# Mutating a minibinder against a bacterial GrpB family protein

Target, a bacterial GrpB family protein: MSRRVVLVDYDPQWPLEYAAERQRLLAAIGPWLVAIEHIGSTSVPGLAAKPIIDIMAAVAQLSHATSCIEPLRALGYEYLPEVERFIPERRYFRKLHGEEHTHHLHMVEYNSPFWQRHLLFRDYLRAHPATAQEYARLKRALAVRFPNDVAAYTDAKTAFIRGIEAQAAHWSAQGRPAPVDDA

Starting minibinder: QSEEEIDKAKSLKDLLALAEKLLPEEKKEVREAFKKAIEVDIDNDFDFESIKENFRKELKKIQ

All structures and outcomes here are computed rather than measured, with each verdict on binding drawn from the interface of a predicted complex.

Design 1. Mutating binder Asp45 to Gln makes the modelled interaction stronger. In the loop after helix 3, the aspartate forms a salt bridge with target Lys157 and touches Ile161. The longer, neutral glutamine instead hydrogen bonds with target Arg117 and Glu165 and lies against His118 and Phe121. Its amide can donate hydrogen bonds, which probably suits Glu165 better than another acid would. This becomes the best design so far, and Gln45 is carried forward.

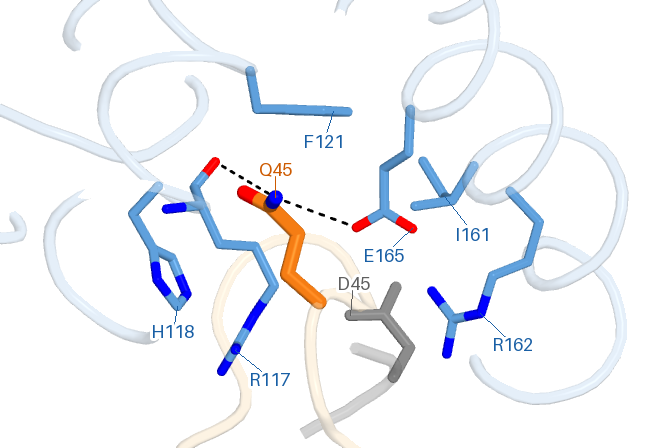
Asp45 to Gln near target Arg117, His118, Phe121 and Glu165, with the old binder laid onto the new pose, the old side chain gray, the new one orange and target residues blue. Here and below, any dashes link polar atoms that lie close in one sampled model; only those that persist from model to model count as bonds in the text.

Design 2. With binder Phe34 to Trp and Phe55 to Tyr, the design is predicted to bind far worse than the best so far. The two phenylalanines, on helices 3 and 4, both rest against target Phe86. Trp34 keeps that contact, but Tyr55 only grazes the ring. Extra bulk or polarity may fit poorly in this hydrophobic cluster, and both mutations are dropped.

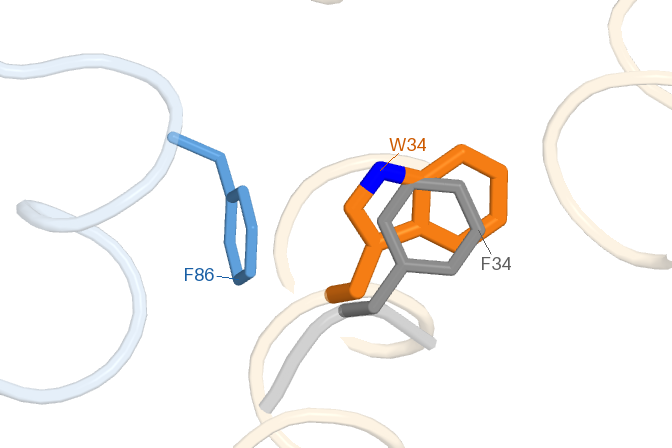
Phe34 to Trp beside target Phe86.

Design 3. Binder Lys36 to Arg, on helix 3, is predicted to be harmless, with no real gain. The lysine pairs with target Glu82, whereas the arginine lies against Leu80 and Val83, close to the like charge of Arg94. New packing may offset the poorer charge pairing, or the position may simply matter little. Lys36 stays.

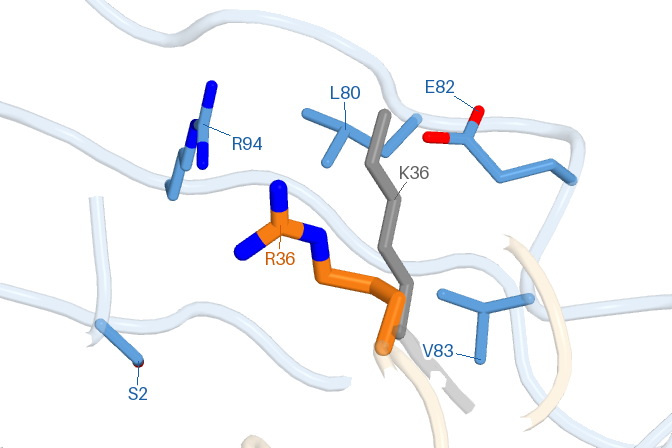
Lys36 to Arg among target Leu80, Glu82, Val83 and Arg94.

Design 4. Binder Ala37 to Gly and Asn44 to Thr, both on helix 3, together rank lower. Glycine lacks the methyl group that meets target Val83 and Phe86, and it tends to destabilize helices. Asn44 hydrogen bonds with target Thr154, Thr158 and Arg162, while threonine merely brushes Asp54, His106 and His118. Either loss could explain the result, and neither mutation is kept.

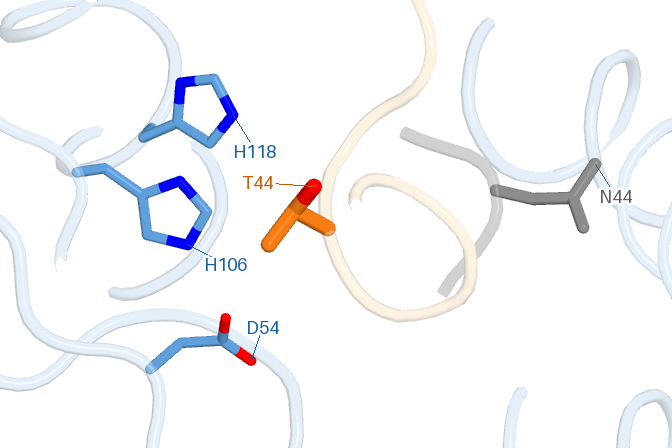
Asn44 to Thr near target Asp54, His106 and His118, with the old binder laid onto the new pose.

Design 5. The modelled interaction gets weaker with binder Gln45 to Met and Asn54 to Leu. Methionine still lies against target His118 and Phe121 but gives up the hydrogen bonds to Glu165 and the Arg117 backbone. On helix 4, leucine still touches target Phe86 but cannot bond to its backbone as asparagine does. Packing alone seems a poor substitute for at least one of these amides, so both stay.

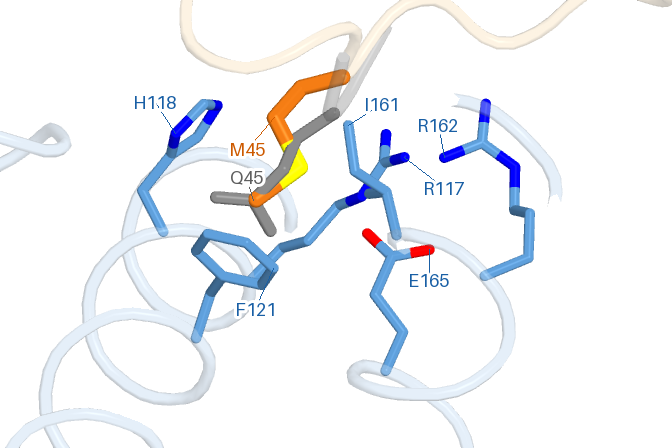
Gln45 to Met near target Arg117, His118, Phe121 and Glu165.

Design 6. Combining binder Val30 to Asn with Ala37 to Arg gives a design predicted to bind far more weakly. The model cannot place it reliably, so there are no new contacts to read. Beforehand, Val30 sits at the fringe of target Arg85 and Phe86, and Ala37 nestles against Val83 and Phe86. A long, charged side chain plausibly disrupts that nonpolar patch, though Asn30 may contribute. The pair is discarded.

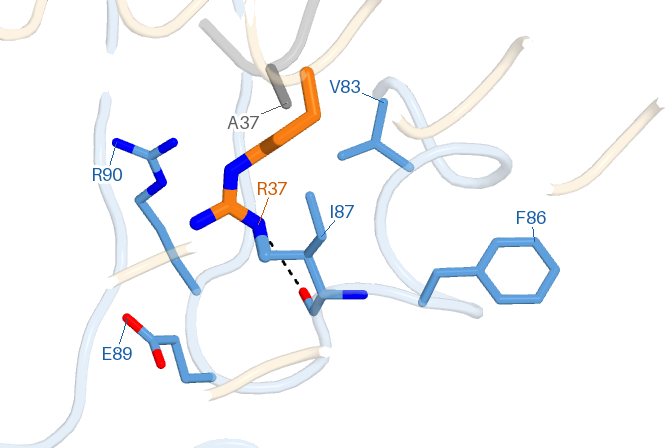
Ala37 to Arg near target Val83, Phe86 and Ile87.

Design 7. Three binder mutations, Ser11 to Gln, Glu39 to Ala and Asp43 to Asn, rank much lower and leave the binding position uncertain. In the best design so far, loop residue Ser11 hardly reaches target Asp155. On helix 3, Glu39 pairs with target Arg3, while Asp43 pairs with Lys139 and hydrogen bonds to Ser41 and Tyr135. Removing both acids at once may be costly, but the effects cannot be separated. None is retained.

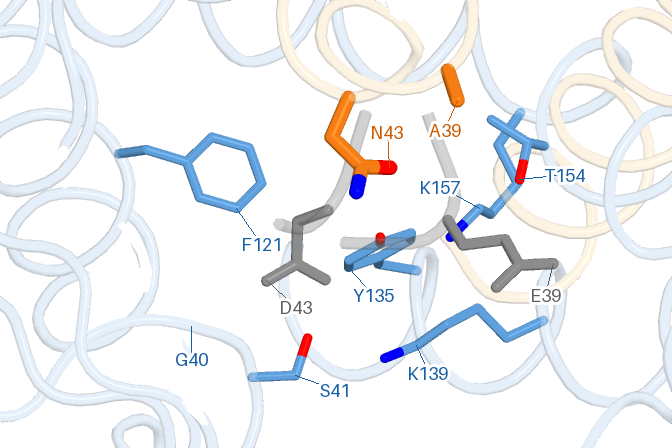
Asp43 to Asn and Glu39 to Ala, laid onto the earlier design's pose, with target Ser41, Phe121, Tyr135 and Lys139.

Design 8. Binder Lys36 to Thr with Glu39 to Met leaves predicted binding about the same. The salt bridges to target Glu82 and Arg3 both disappear: threonine only skims Leu80 and Val83, and methionine settles against Val150. Neither bridge appears essential, perhaps because exposed charges are already well satisfied by water. The best design so far is unchanged.

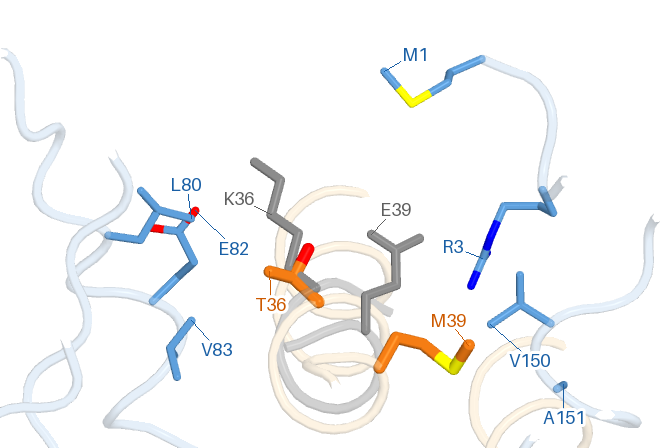
Lys36 to Thr and Glu39 to Met with target Arg3, Glu82, Val83 and Val150.

Design 9. Changing binder Leu12 to Phe and Phe55 to Leu makes little difference to the modelled interaction. On helix 2, Phe12 keeps its backbone hydrogen bond to target Asp155 but loses the packing against Thr154. Leu55 meets target Phe86 as the phenylalanine does, suggesting that an aromatic ring is not required there. Neither mutation is adopted at this step.

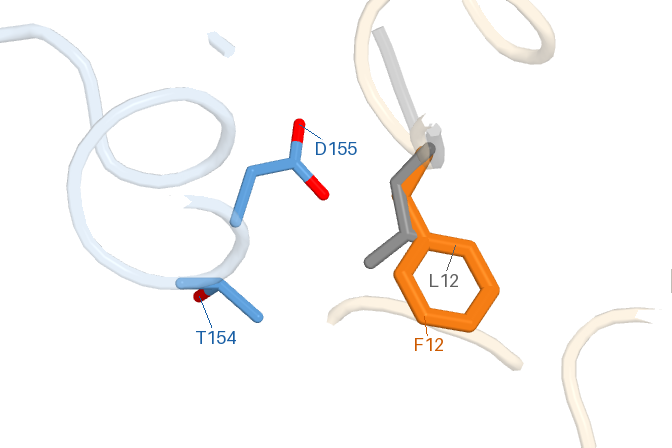
Leu12 to Phe beside target Thr154 and Asp155.

Design 10. With binder Asp41 to Tyr and Ile42 to Glu, on helix 3, the design is predicted to bind more tightly. Asp41 makes almost no contact, whereas tyrosine reaches target Ile87. Ile42 lies against target Asp54, His106, Phe114 and His118; in a shifted pose, glutamate instead forms salt bridges with Arg3 and Lys50. Added packing, charge pairing and the shift could all contribute. Both mutations join Gln45 in the best design so far.

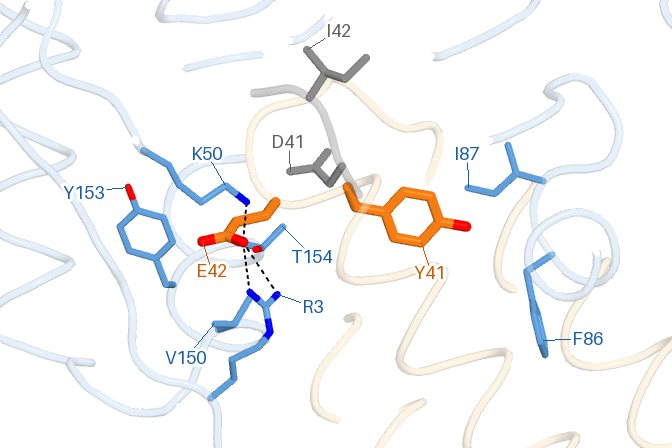
Ile42 to Glu and Asp41 to Tyr with target Arg3, Lys50, Ile87 and Val150, the old binder laid onto the new pose.

Design 11. On helix 4, binder Asn54 to Asp plus Glu58 to Gln is predicted to be harmful. Aspartate cannot donate the hydrogen bond that asparagine makes to the backbone of target Phe86, and it nearly loses touch with that residue. Gln58 still lies against target Arg85 and Phe86 but forfeits the salt bridge to Arg85. Even at similar size, the placement of charge seems to matter, and the pair is dropped.

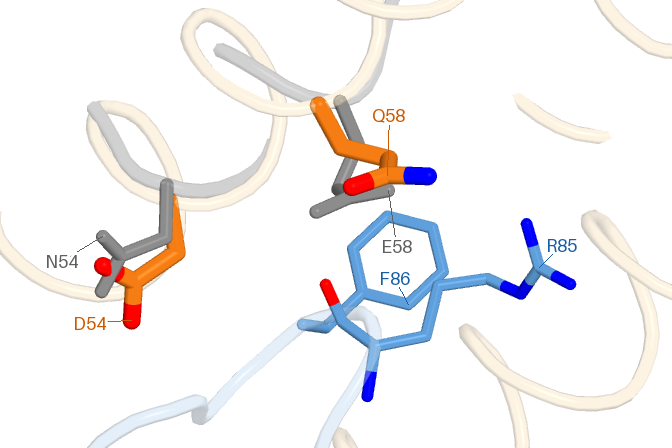
Glu58 to Gln and Asn54 to Asp beside target Arg85 and Phe86, with the old binder laid onto the new pose.

Design 12. Binder Leu12 to Arg and Ala37 to Leu make the modelled interaction much weaker. Locally both look reasonable: arginine gains a salt bridge to target Asp155, and leucine adds Val83 to the alanine's contacts with Phe86 and Ile87. However, the pose moves, and binder Lys13 loses its salt bridge to target Asp149. The local contacts do not explain the decline, though crowding at position 37 might. Neither mutation is kept.

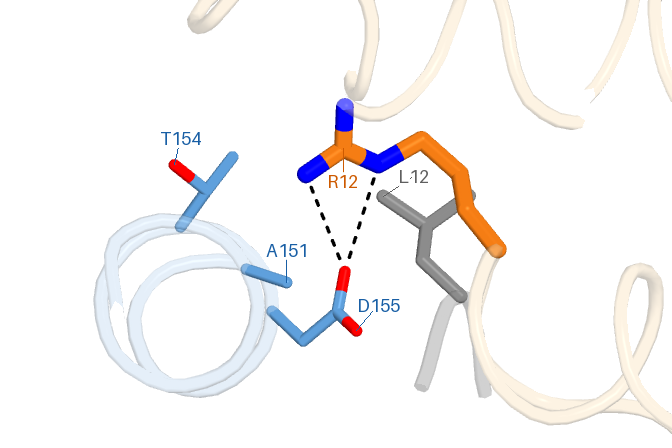
Leu12 to Arg near target Ala151, Thr154 and Asp155.

Design 13. The single binder mutation Phe34 to Ala ranks far lower. Alanine still touches target Phe86, but binder Ala37 loses target Ile87, and binder Glu39 loses its bonds to target Tyr92 and Arg94. The ring probably both covers Phe86 and braces helix 3. With tryptophan also part of a much lower-ranked design, phenylalanine looks the best size of those tried, and it stays.

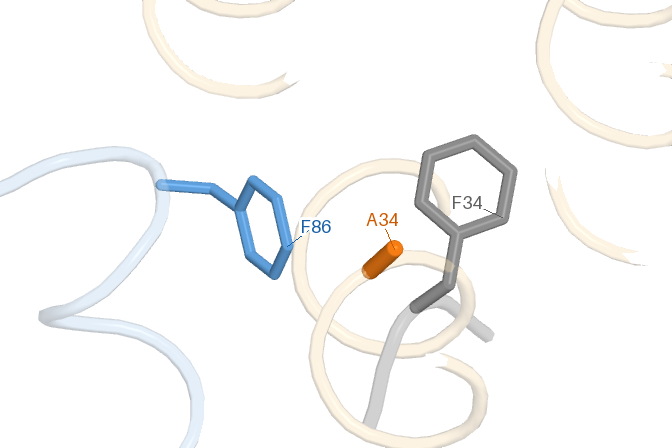
Phe34 to Ala beside target Phe86.

Design 14. When binder Leu12 goes to Lys and Ala33 to Arg, the design is predicted to bind much worse and has no dependable pose. Leu12 had rested on target Thr154 and Asp155, and Ala33, on helix 3, on Glu82 and Phe86. Each new positive charge thus has an acid nearby, yet that evidently is not enough, perhaps because long side chains spoil close packing. Both are discarded.

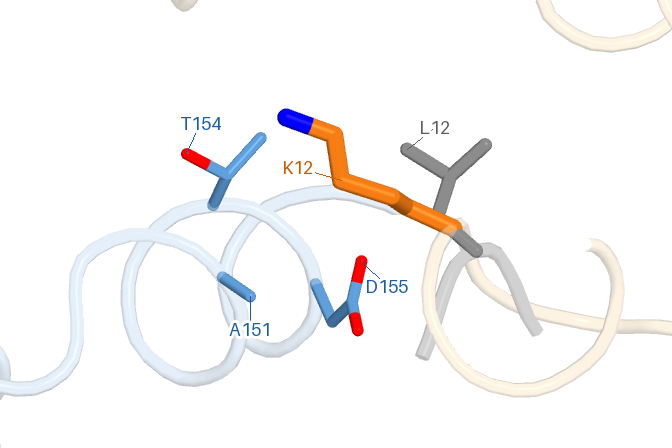
Leu12 to Lys near target Ala151, Thr154 and Asp155.

Design 15. Binder Leu12 to Val, Val30 to Leu and Phe55 to Leu together are predicted to bind far better. As the pose shifts, the compact Val12 keeps its contacts with target Thr154 and Asp155 and adds Ala151, while binder Lys13 gains target Ala152. Leu30 packs against target Arg85 and Phe86, which valine scarcely reaches, and Leu55 stays on Phe86. Resizing hydrophobic side chains appears to improve the fit at both patches, though no single mutation can be credited. All three enter the best design so far.

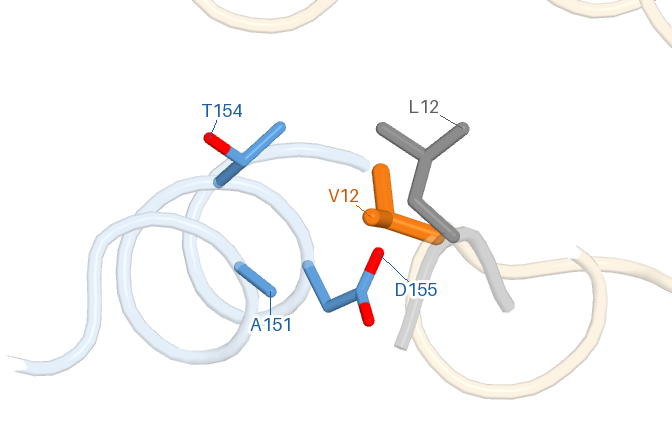
Leu12 to Val against target Ala151, Thr154 and Asp155.

Design 16. The combination of binder Val12 to Asn, Asp47 to Tyr and Glu58 to Asp is predicted to be very harmful. Asn12 retains only the backbone hydrogen bond to target Asp155. In the loop, Tyr47 trades a salt bridge with target Arg90 for a hydrogen bond and leaves Phe114. The shorter Asp58 still pairs with target Arg85 but no longer packs against it or Phe86. The pose shifts, and the combined loss of packing probably contributes. None is carried forward.

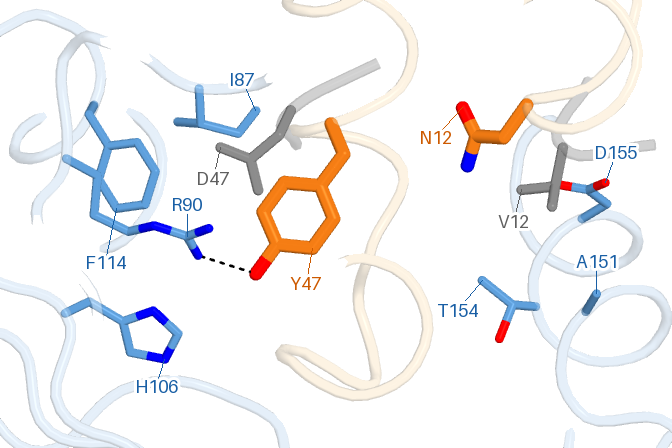
Asp47 to Tyr and Val12 to Asn with target Arg90, Phe114, Thr154 and Asp155.

Design 17. Binder Lys13 to Arg, Ala37 to Trp and Phe46 to Tyr rank much lower as a set. Arg13 keeps the salt bridge to target Asp149 but loses Ala152, and Trp37 adds target Val83 as the pose moves. Loop residue Phe46 sits among target Phe114, Arg117, His118, Phe121 and Glu165, whereas tyrosine only grazes Ile87 and Arg117. Its hydroxyl may not fit that pocket, or the bulky tryptophan may displace the binder. All three are dropped.

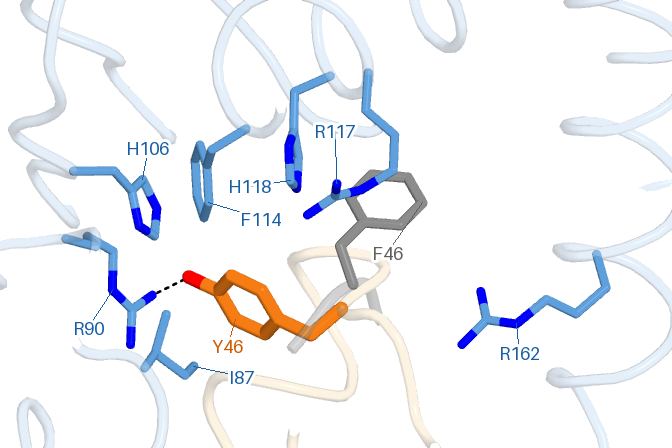
Phe46 to Tyr near target Ile87, Phe114, Arg117 and His118.

The best design overall is design 15, which is predicted to bind far better than the start. It carries Leu12 to Val, Val30 to Leu, Asp41 to Tyr, Ile42 to Glu, Asp45 to Gln and Phe55 to Leu, and its interface is modelled with confidence.

Final sequence: QSEEEIDKAKSVKDLLALAEKLLPEEKKELREAFKKAIEVYEDNQFDFESIKENLRKELKKIQ

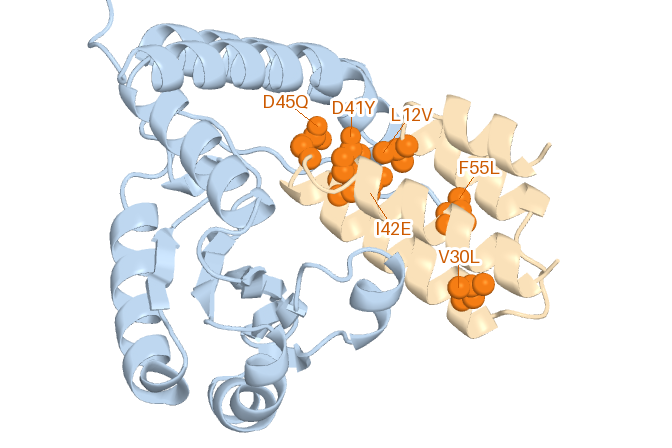
The whole final complex, with the target pale blue, the binder pale orange and the side chains that differ from the start as orange spheres.

The predictions favor a well-fitted hydrophobic cluster around target Phe86, with binder Phe34, leucines at 30 and 55, and small alanines at 33 and 37. At its rim, they favor the amide of binder Asn54 and an acid at 58 long enough both to pack and to pair with target Arg85. Against the target stretch from Asp149 to Asp155, they favor a compact nonpolar residue such as binder Val12, next to Lys13.

In the binder's loop, the preferred residues are Gln45, which ends up against target Ile161 and Arg162, Phe46 in the pocket by target Phe114 and Phe121, and Asp47 opposite target Arg90. Just before it, binder Tyr41 rests on target Thr154, the acids at 42 and 43 pair with target Arg3 and Lys50, and binder Asn44 bonds to target His106. Binder positions 36 and 39 look tolerant.

The models argue against shrinking binder Phe34. Less certainly, since these mutations come only in combinations, they also disfavor replacing Ala37, putting polar or charged side chains at 12, placing a long charged residue at 33, and adding a hydroxyl to the ring at 46 or 55.